The target is a DUF4440 domain-containing protein: MKISDEDFNELKDLEEKLWKAETRFDKNWMNKVLSSDFFEIGRSGKTYTREMTICCEPSEIPADLPLSNFKVSLIREDIAQVTYISSVNYQDGLEKGLRSSLWSKQSGEWKLEFHQGTPLYSAE

The starting binder is a nanobody, numbered sequentially along its chain: QVQLVESGGGLVRTGGSLRLSCAASGSIFSGNPMKWYRQAPGLQREWIATIDNEGNVRYASSVEGRFTGSRENEETVYLYLNNLEPEDTAVYYCEVQYGSYGISYWGQGTQVTVSS

Structure prediction before any mutation:
């Protein structure tokens, strides 16, 4: 099943906005984008509810944009799995991660259902 | 509201010791890894230790063997500074990471001054 260019570009724009402080900390925007049952798993293994994700305090998000290796796999017409590599410039160094997001399209709008990141470590 | 509060800094003589603490109030930070940094005047902020959810600690080579980190509970970590030298003079900061999208929070810092 092939995603349209329109949906691909829309999902990429939405995902990248989650990595920008101006949209990530905009509660109105987050309430529109996150599904009612949204949750995420952070790099520490901690689970964050929708409310925890929306109601956090503003901060810097030192991520490189555009997101690299951005791919979309349509599981169904209205369900997309998004994967990419994140690059975050923490004070103690650059951290790359593999990211997976699950989006659903309801009433013509993509909603984020789930997000998880796995840190990439050098092979040792 | 999220608050990170460092404390325990002060003036100490060369060879002295201090215990710094960082408390992450607001419950939403329970169990997250916490990191210690320092910044001397005119220098870039330097990472010095990371204390993970389970209390395991990783150190920068510049402080290994002299500084000891520990986790008191899900919201509080300590950094024990031993055998302090004038070059350890800095503002010491803690950082906690939150969520999945590269978010982190910082405290205001605590001043450590080591006199000769």
């Amino acid at each position: 099943m092939k995603i349209s260019d329109e949906d691909f570009n829309e999902l990429k724009d939405l995902e990248e906005k989650l990595w920008k402080a101006e949209t990530r900390f905009d509660k109105n925007w987050m309430n529109k984008v996150l599904s009612s049952d949204f949750f995420e798993i952070g790099r520490s293994g901690k689970t964050y509810t929708r409310e925890m994700t929306i109601c956090c305090e503003p901060s810097e998000i030192p991520a490189d944009l555009p997101l690299s290796n951005f791919k979309v796999s349509l599981i169904r017409e209205d369900i997309a799995q998004v994967t990419y590599i994140s690059s975050v410039n923490y004070q103690d160094g650059l951290e790359k991660g593999l990211r997976s997001s699950l989006w659903s399209k309801q009433s013509g709008e993509w909603k984020l259902e789930f997000h998880q990141g796995t840190p990439l470590y050098s092979a040792e | 509201q999220v608050q990170l509060v460092e404390s325990g800094g002060g003036l100490v003589r060369t060879g002295g010791s201090l215990r710094l603490s960082c408390a992450a109030s607001g419950s939403i930070f329970s169990g997250n890894p916490m990191k210690w940094y320092r910044q001397a005047p005119g220098l870039q902020r330097e990472w010095i230790a990371t204390i993970d959810n389970e209390g395991n600690v990783r150190y920068a080579s510049s402080v290994e063997g002299r500084f000891t980190g520990s986790r008191e509970n899900e919201e509080t970590v300590y950094l024990y500074l031993n055998n302090l030298e004038p070059e350890d003079t800095a503002v010491y900061y803690c950082e906690v990471q939150y969520g999945s999208y590269g978010i982190s929070y910082w405290g205001q810092g605590t001043q450590v001054t080591v006199s000769s």

Every structure and effect described here is predicted, and none comes from measurement.

## Positions 27 and 104

What do Ser27Thr and Ser104Leu do, given that the binder's Ser27 in CDR1 grazes target Lys46 and its Ser104 in CDR3 makes a backbone hydrogen bond to target Ser59?

Predicted binding is about the same, so neither is kept. Leu104 adds a backbone bond with target Glu60 and rests against Glu60, Pro62 and Tyr90. Thr27 has no lasting contact and binder Ile28 loses its bond to Lys46, perhaps offsetting those gains.

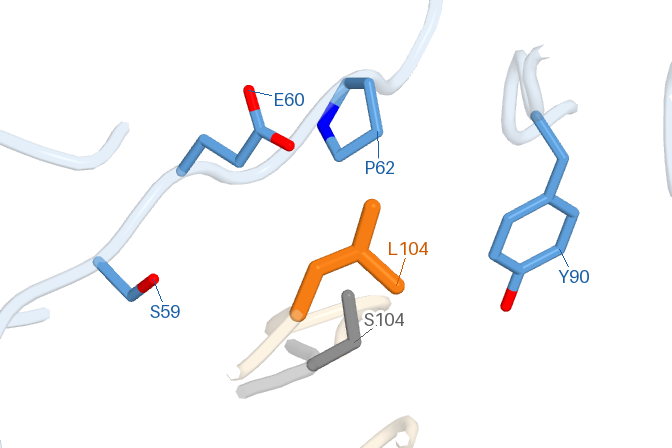
Ser104Leu, with the old side chain gray, the new one orange, and target Ser59, Glu60, Pro62 and Tyr90 blue. The close-ups each come from a single predicted structure, whose polar contacts are dashed; some don't hold up in repeat predictions, and the text doesn't count them.

## Position 28

How does Ile28Thr fare, at a residue whose backbone bonds to target Lys46?

It is level by the score and is set aside. Thr28 only brushes target Lys46 and Met52, suggesting that the bond is dispensable.

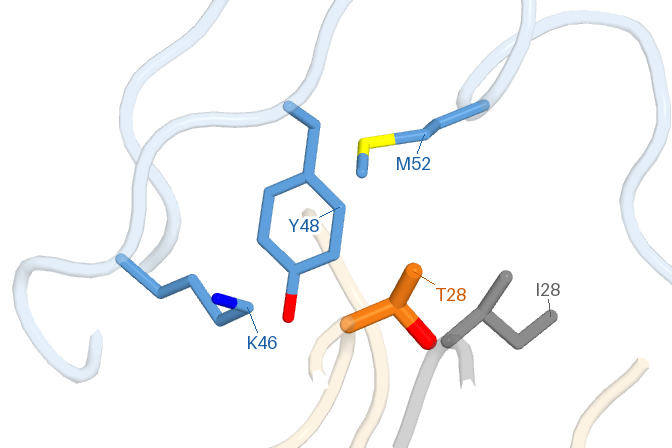
Ile28Thr beside target Lys46, Tyr48 and Met52.

## Position 97

In CDR3, Gln97 hydrogen-bonds to target Arg43 and lies against Tyr90. What follows from Gln97Arg?

Predicted affinity rises, and this mutant becomes the running best. Arg97 retains the Tyr90 contact and forms a salt bridge with target Asp92, which probably outweighs having the positive Arg43 nearby.

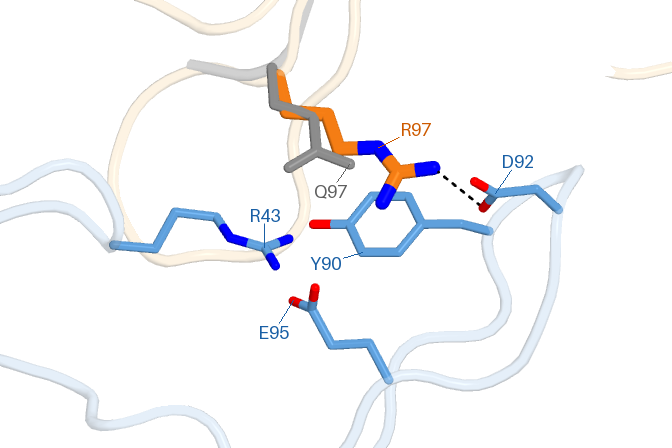
Gln97Arg among target Arg43, Tyr90 and Asp92.

## Positions 53 and 100

Binder Asn53 in CDR2 has no stable target contact, while Ser100 in CDR3 hydrogen-bonds to the target's strand residues Glu40, Ile41 and Arg99. What about Asn53Val with Ser100Met?

Predicted binding is weaker, and both are dropped. Val53 remains unengaged, while Met100 trades the bonds for packing against target Glu40, Ile41, Gly42, His115 and Gly117. Bulk in this polar site is the likely cause, though the pair cannot establish that.

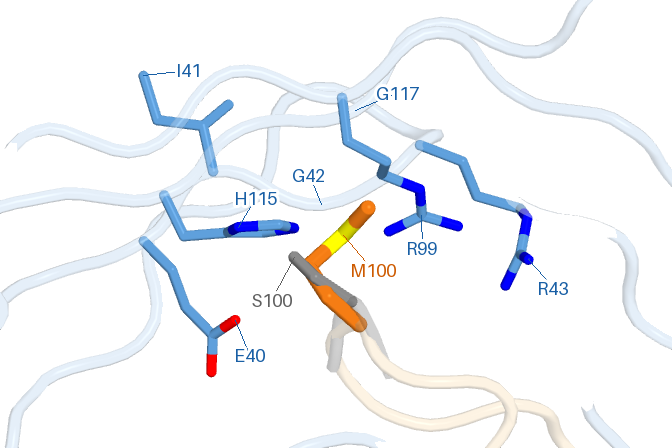
Ser100Met near target Glu40, Arg99 and His115.

## Position 100

Does Ser100Gly matter, since it removes the hydroxyl that bonds to target Glu40 and Ile41?

Predicted affinity holds steady, and serine stays. Gly100 still bonds through its backbone to target Glu40 and Arg99, so the hydroxyl appears optional.

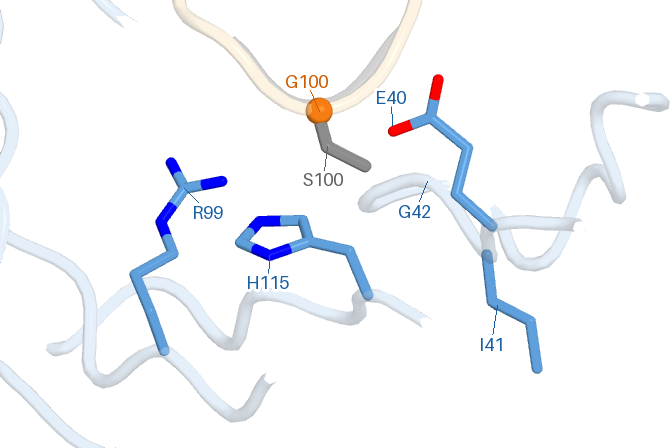
Ser100Gly with target Glu40, Ile41 and Arg99.

## Position 58

What comes of Arg58Lys, at a CDR2 residue with no regular target partner?

The mutant roughly ties with the running best and is not adopted. Lys58 finds no partner either, and it preserves the charge, which fits the result.

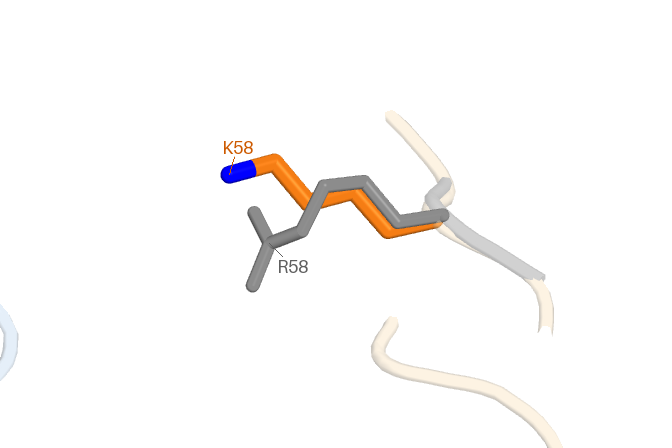
Arg58Lys, with the old binder overlaid on the new pose and no target residue near enough to draw.

## Positions 29 and 100

Binder Phe29 skims target Lys46, and Ser100 bonds to target Glu40, Ile41 and Arg99. How do Phe29Tyr and Ser100Thr perform together?

Predicted binding hardly moves, leaving the running best unchanged. Tyr29 only grazes target Cys56 and Glu57. Thr100 still bonds to Glu40 and Arg99, and its packing against target Glu40 and His115 may compensate for losing Ile41.

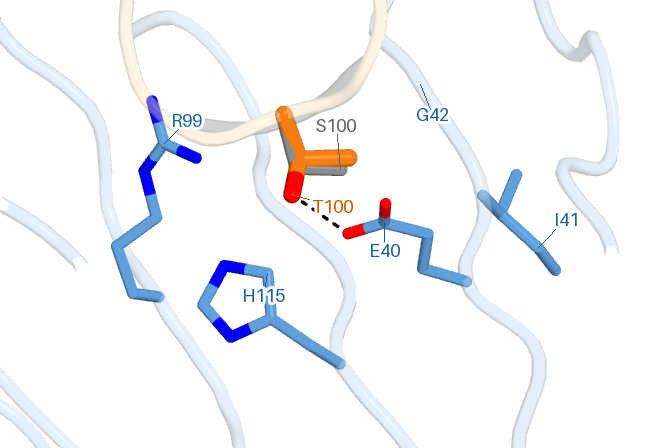
Ser100Thr beside target Glu40, Arg99 and His115.

## Positions 100 and 104

What if Ser100Thr, at the serine bonded to target Glu40, Ile41 and Arg99, accompanies Ser104Val, at the serine bonded to target Ser59?

This pair is superior by the score, and both are carried forward. Thr100 behaves as before. Val104 keeps the Ser59 bond, pairs its backbone with target Glu60 and meets Pro62 and Tyr90. Binder Asn32 and Trp106 gain bonds to target Lys46 and Glu60, respectively. Valine's branching may favor an extended backbone suited to this pairing, but neither mutation is tested alone.

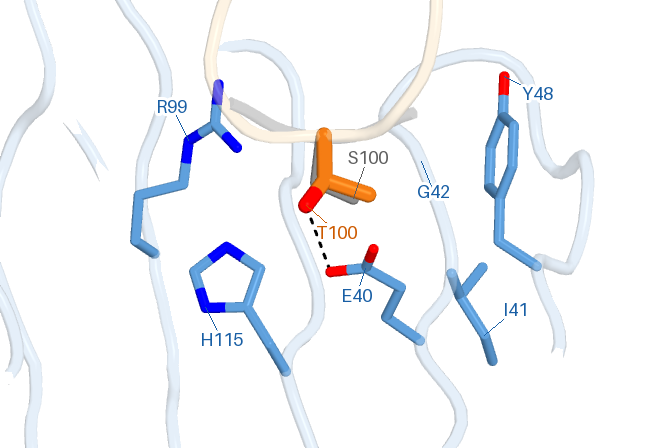
Ser100Thr with target Glu40, Tyr48, Arg99 and His115.

## Position 104

How does Val104His affect a residue that bonds to target Ser59 and Glu60 and sits against Pro62 and Tyr90?

Predicted affinity falls, so valine remains. His104 touches Glu60 and Tyr90 but gives up Pro62 and the Glu60 backbone bond, possibly because its ring fits poorly. A new salt bridge from binder Arg97 to target Glu95 apparently cannot compensate.

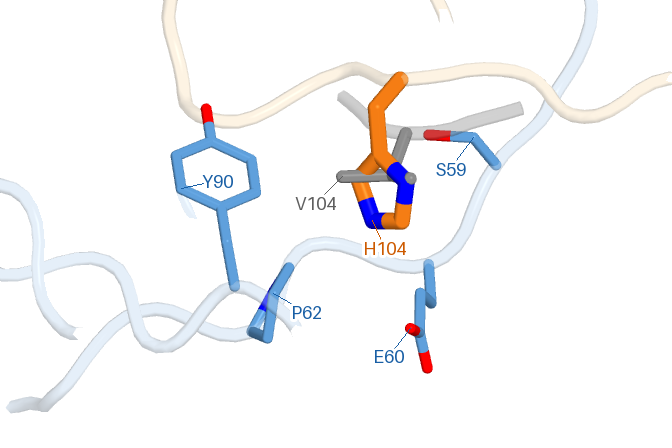
Val104His near target Glu60, Pro62 and Tyr90.

## Positions 97 and 98

Binder Arg97 contacts target Asp92 and Tyr90, while Tyr98 lies against target Tyr48 and Cys56 and bonds to the Met52 backbone. What happens with Arg97Glu and Tyr98Phe?

The mutant is inferior by the score and is discarded. Glu97 bridges to target Arg43 instead of Asp92 and bonds to Tyr90. Phe98 still packs but cannot bond to Met52, and binder Val104 loses its Glu60 and Pro62 contacts. Either mutation could be responsible.

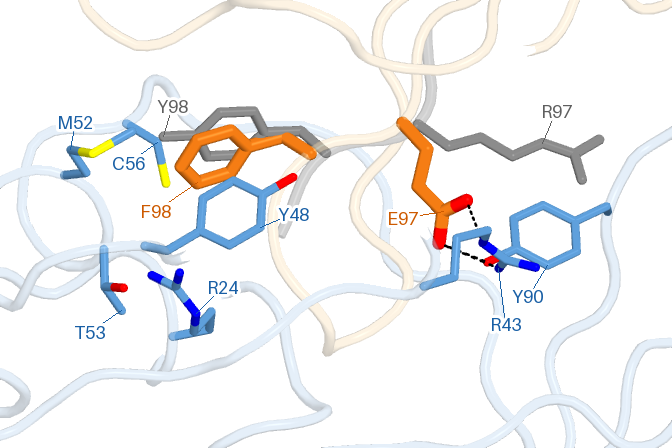
Arg97Glu and Tyr98Phe among target Arg43, Tyr48, Met52 and Tyr90.

## Proline at 100

Binder Thr100 bonds to target Glu40 and Arg99 and touches His115. What does Thr100Pro change?

Predicted binding is comparable, and threonine is retained. Pro100 nestles against target Glu40, Gly42, Tyr48 and His115, with backbone bonds to Arg43 and Arg99. Binder Tyr101 switches a bond from His115 to Glu40. Compactness seems to count for more than a hydroxyl.

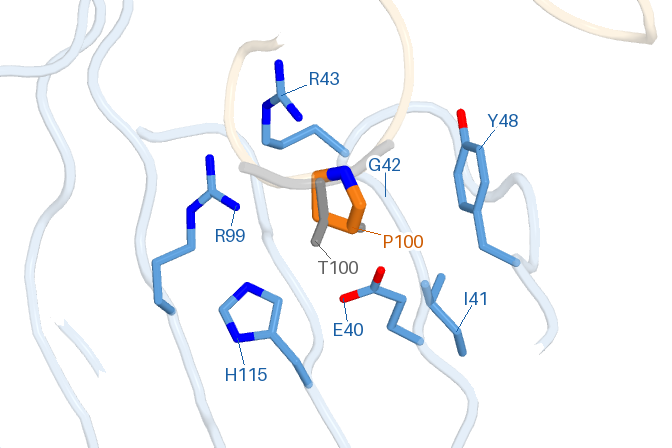
Thr100Pro beside target Glu40, Arg43 and His115.

## Phenylalanine at 100

And what of Thr100Phe, at the same contact with target Glu40, Arg99 and His115?

Weaker predicted binding rules it out. Phe100 touches a broader patch, including target Ile41 to Arg43 and His115 to Gly117, but loses the Glu40 bond. As with methionine, the side chain is probably too large.

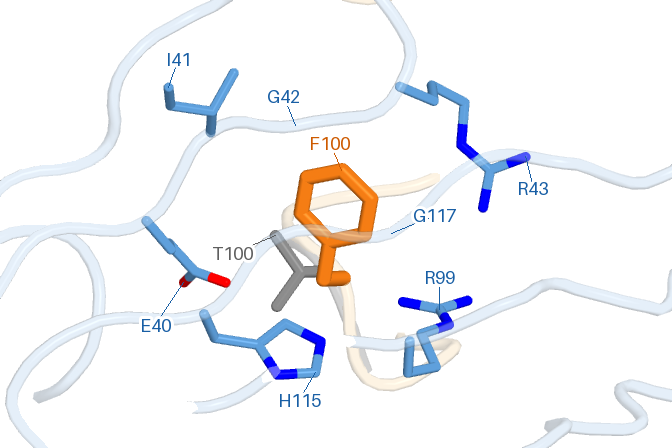
Thr100Phe near target Glu40, Arg99 and Gly117.

## Asparagine at 104

What does Val104Asn do where valine engages target Ser59, Glu60, Pro62 and Tyr90?

Predicted affinity falls, and the mutation is left behind. Asn104 keeps only Tyr90, and binder Trp106 loses its Glu60 bond. A polar amide likely suits the proline and tyrosine rings less well than valine does.

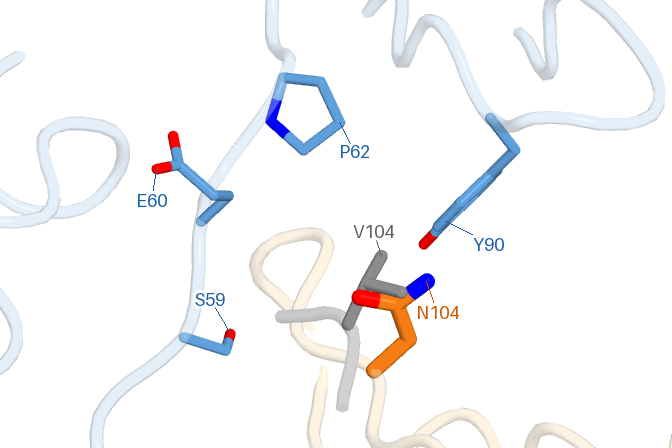
Val104Asn with target Ser59, Glu60, Pro62 and Tyr90.

## Position 32

In CDR1, Asn32 hydrogen-bonds to target Lys46. How does Asn32Leu compare?

Predicted binding is stronger, making this the running best. Leu32 exchanges the bond for packing against Lys46, plausibly along the hydrocarbon part of the lysine.

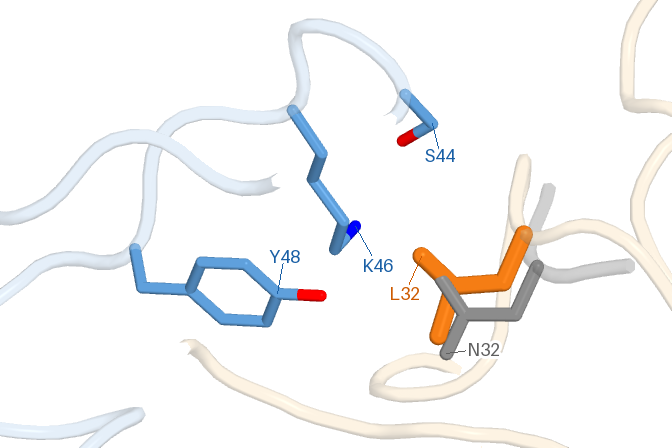
Asn32Leu beside target Ser44, Lys46 and Tyr48.

## Position 101

What results from Tyr101Arg, where the binder's tyrosine bonds to target Glu15 and His115 and leans on Leu18 and Trp19?

Little changes by the score, and tyrosine stays. Arg101 preserves the packing, forms a salt bridge with Glu15 and adds a bond to target Tyr84. Binder Ile103 loses target Arg24, which may cancel the benefit.

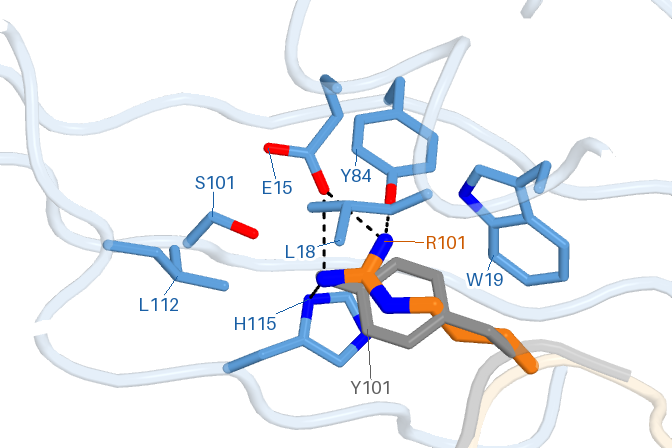
Tyr101Arg among target Glu15, Trp19, Tyr84 and His115.

## Position 30

Does Ser30His make a difference where the binder's backbone bonds to target Lys46?

Predicted affinity is essentially unchanged, so it is not kept. His30 makes the same bond, which presumably depends little on the side chain.

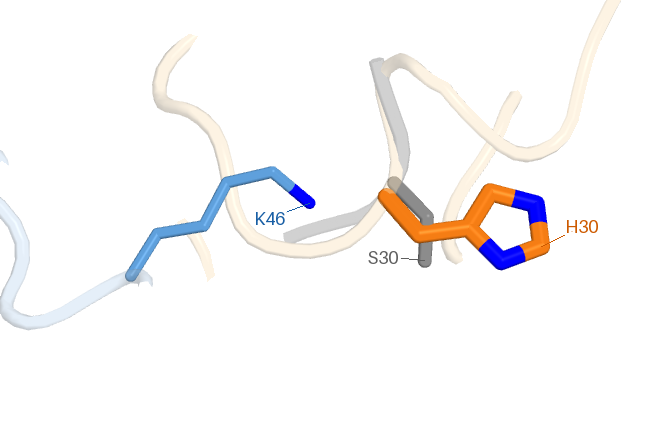
Ser30His next to target Lys46.

## Positions 32 and 102

Binder Leu32 rests on target Lys46, and Gly102 lightly touches target residues including Trp19, Val88 and Tyr90. What do Leu32Ala and Gly102Leu bring?

Predicted binding is far weaker, and both are rejected. Ala32 loses its contact, while Leu102 presses against target Arg43, Val88, Tyr90 and Glu95. Binder Ser30 and Tyr101 lose their bonds to Lys46 and Glu15. Lost packing, crowding at 102 or both could explain the drop.

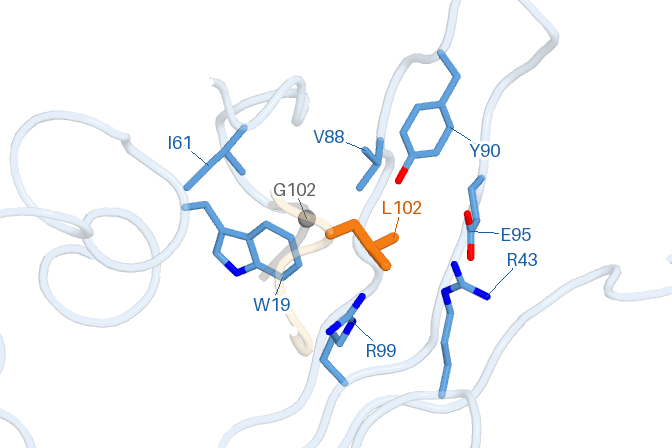
Gly102Leu among target Arg43, Val88, Tyr90 and Glu95.

## What the target wants

The overall best carries Asn32Leu, Gln97Arg, Ser100Thr and Ser104Val. It is far superior to the start by the score, and its interface is modelled with confidence.

Its sequence is: QVQLVESGGGLVRTGGSLRLSCAASGSIFSGLPMKWYRQAPGLQREWIATIDNEGNVRYASSVEGRFTGSRENEETVYLYLNNLEPEDTAVYYCEVRYGTYGIVYWGQGTQVTVSS

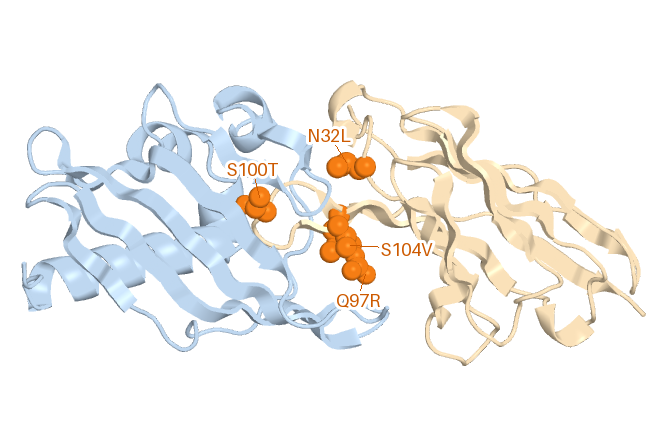
The final complex, with the target pale blue, the binder pale orange and the mutated side chains as orange spheres.

CDR3 carries most of the interface. The predictions favor arginine at 97 to reach target Asp92, a compact residue at 100 beside target Glu40 and Arg99, and valine at 104 against target Pro62 and Tyr90. At 101, tyrosine or arginine can combine packing with polar bonds. In CDR1, leucine is favored at 32 against target Lys46, while the changes tried at 27 to 30 appear to matter little. Binder Lys35, Tyr37, Trp47 and Trp106 surround target Gln91 and Asp92, though no mutant tests them.

The predictions disfavor bulk at 100 and histidine or asparagine at 104. Paired mutations also suggest caution about reversing the charge at 97, removing the Tyr98 hydroxyl, shrinking Leu32 or enlarging Gly102. Extra contacts alone do not ensure stronger predicted binding: the side chain also seems to need the size and chemistry that suit its site.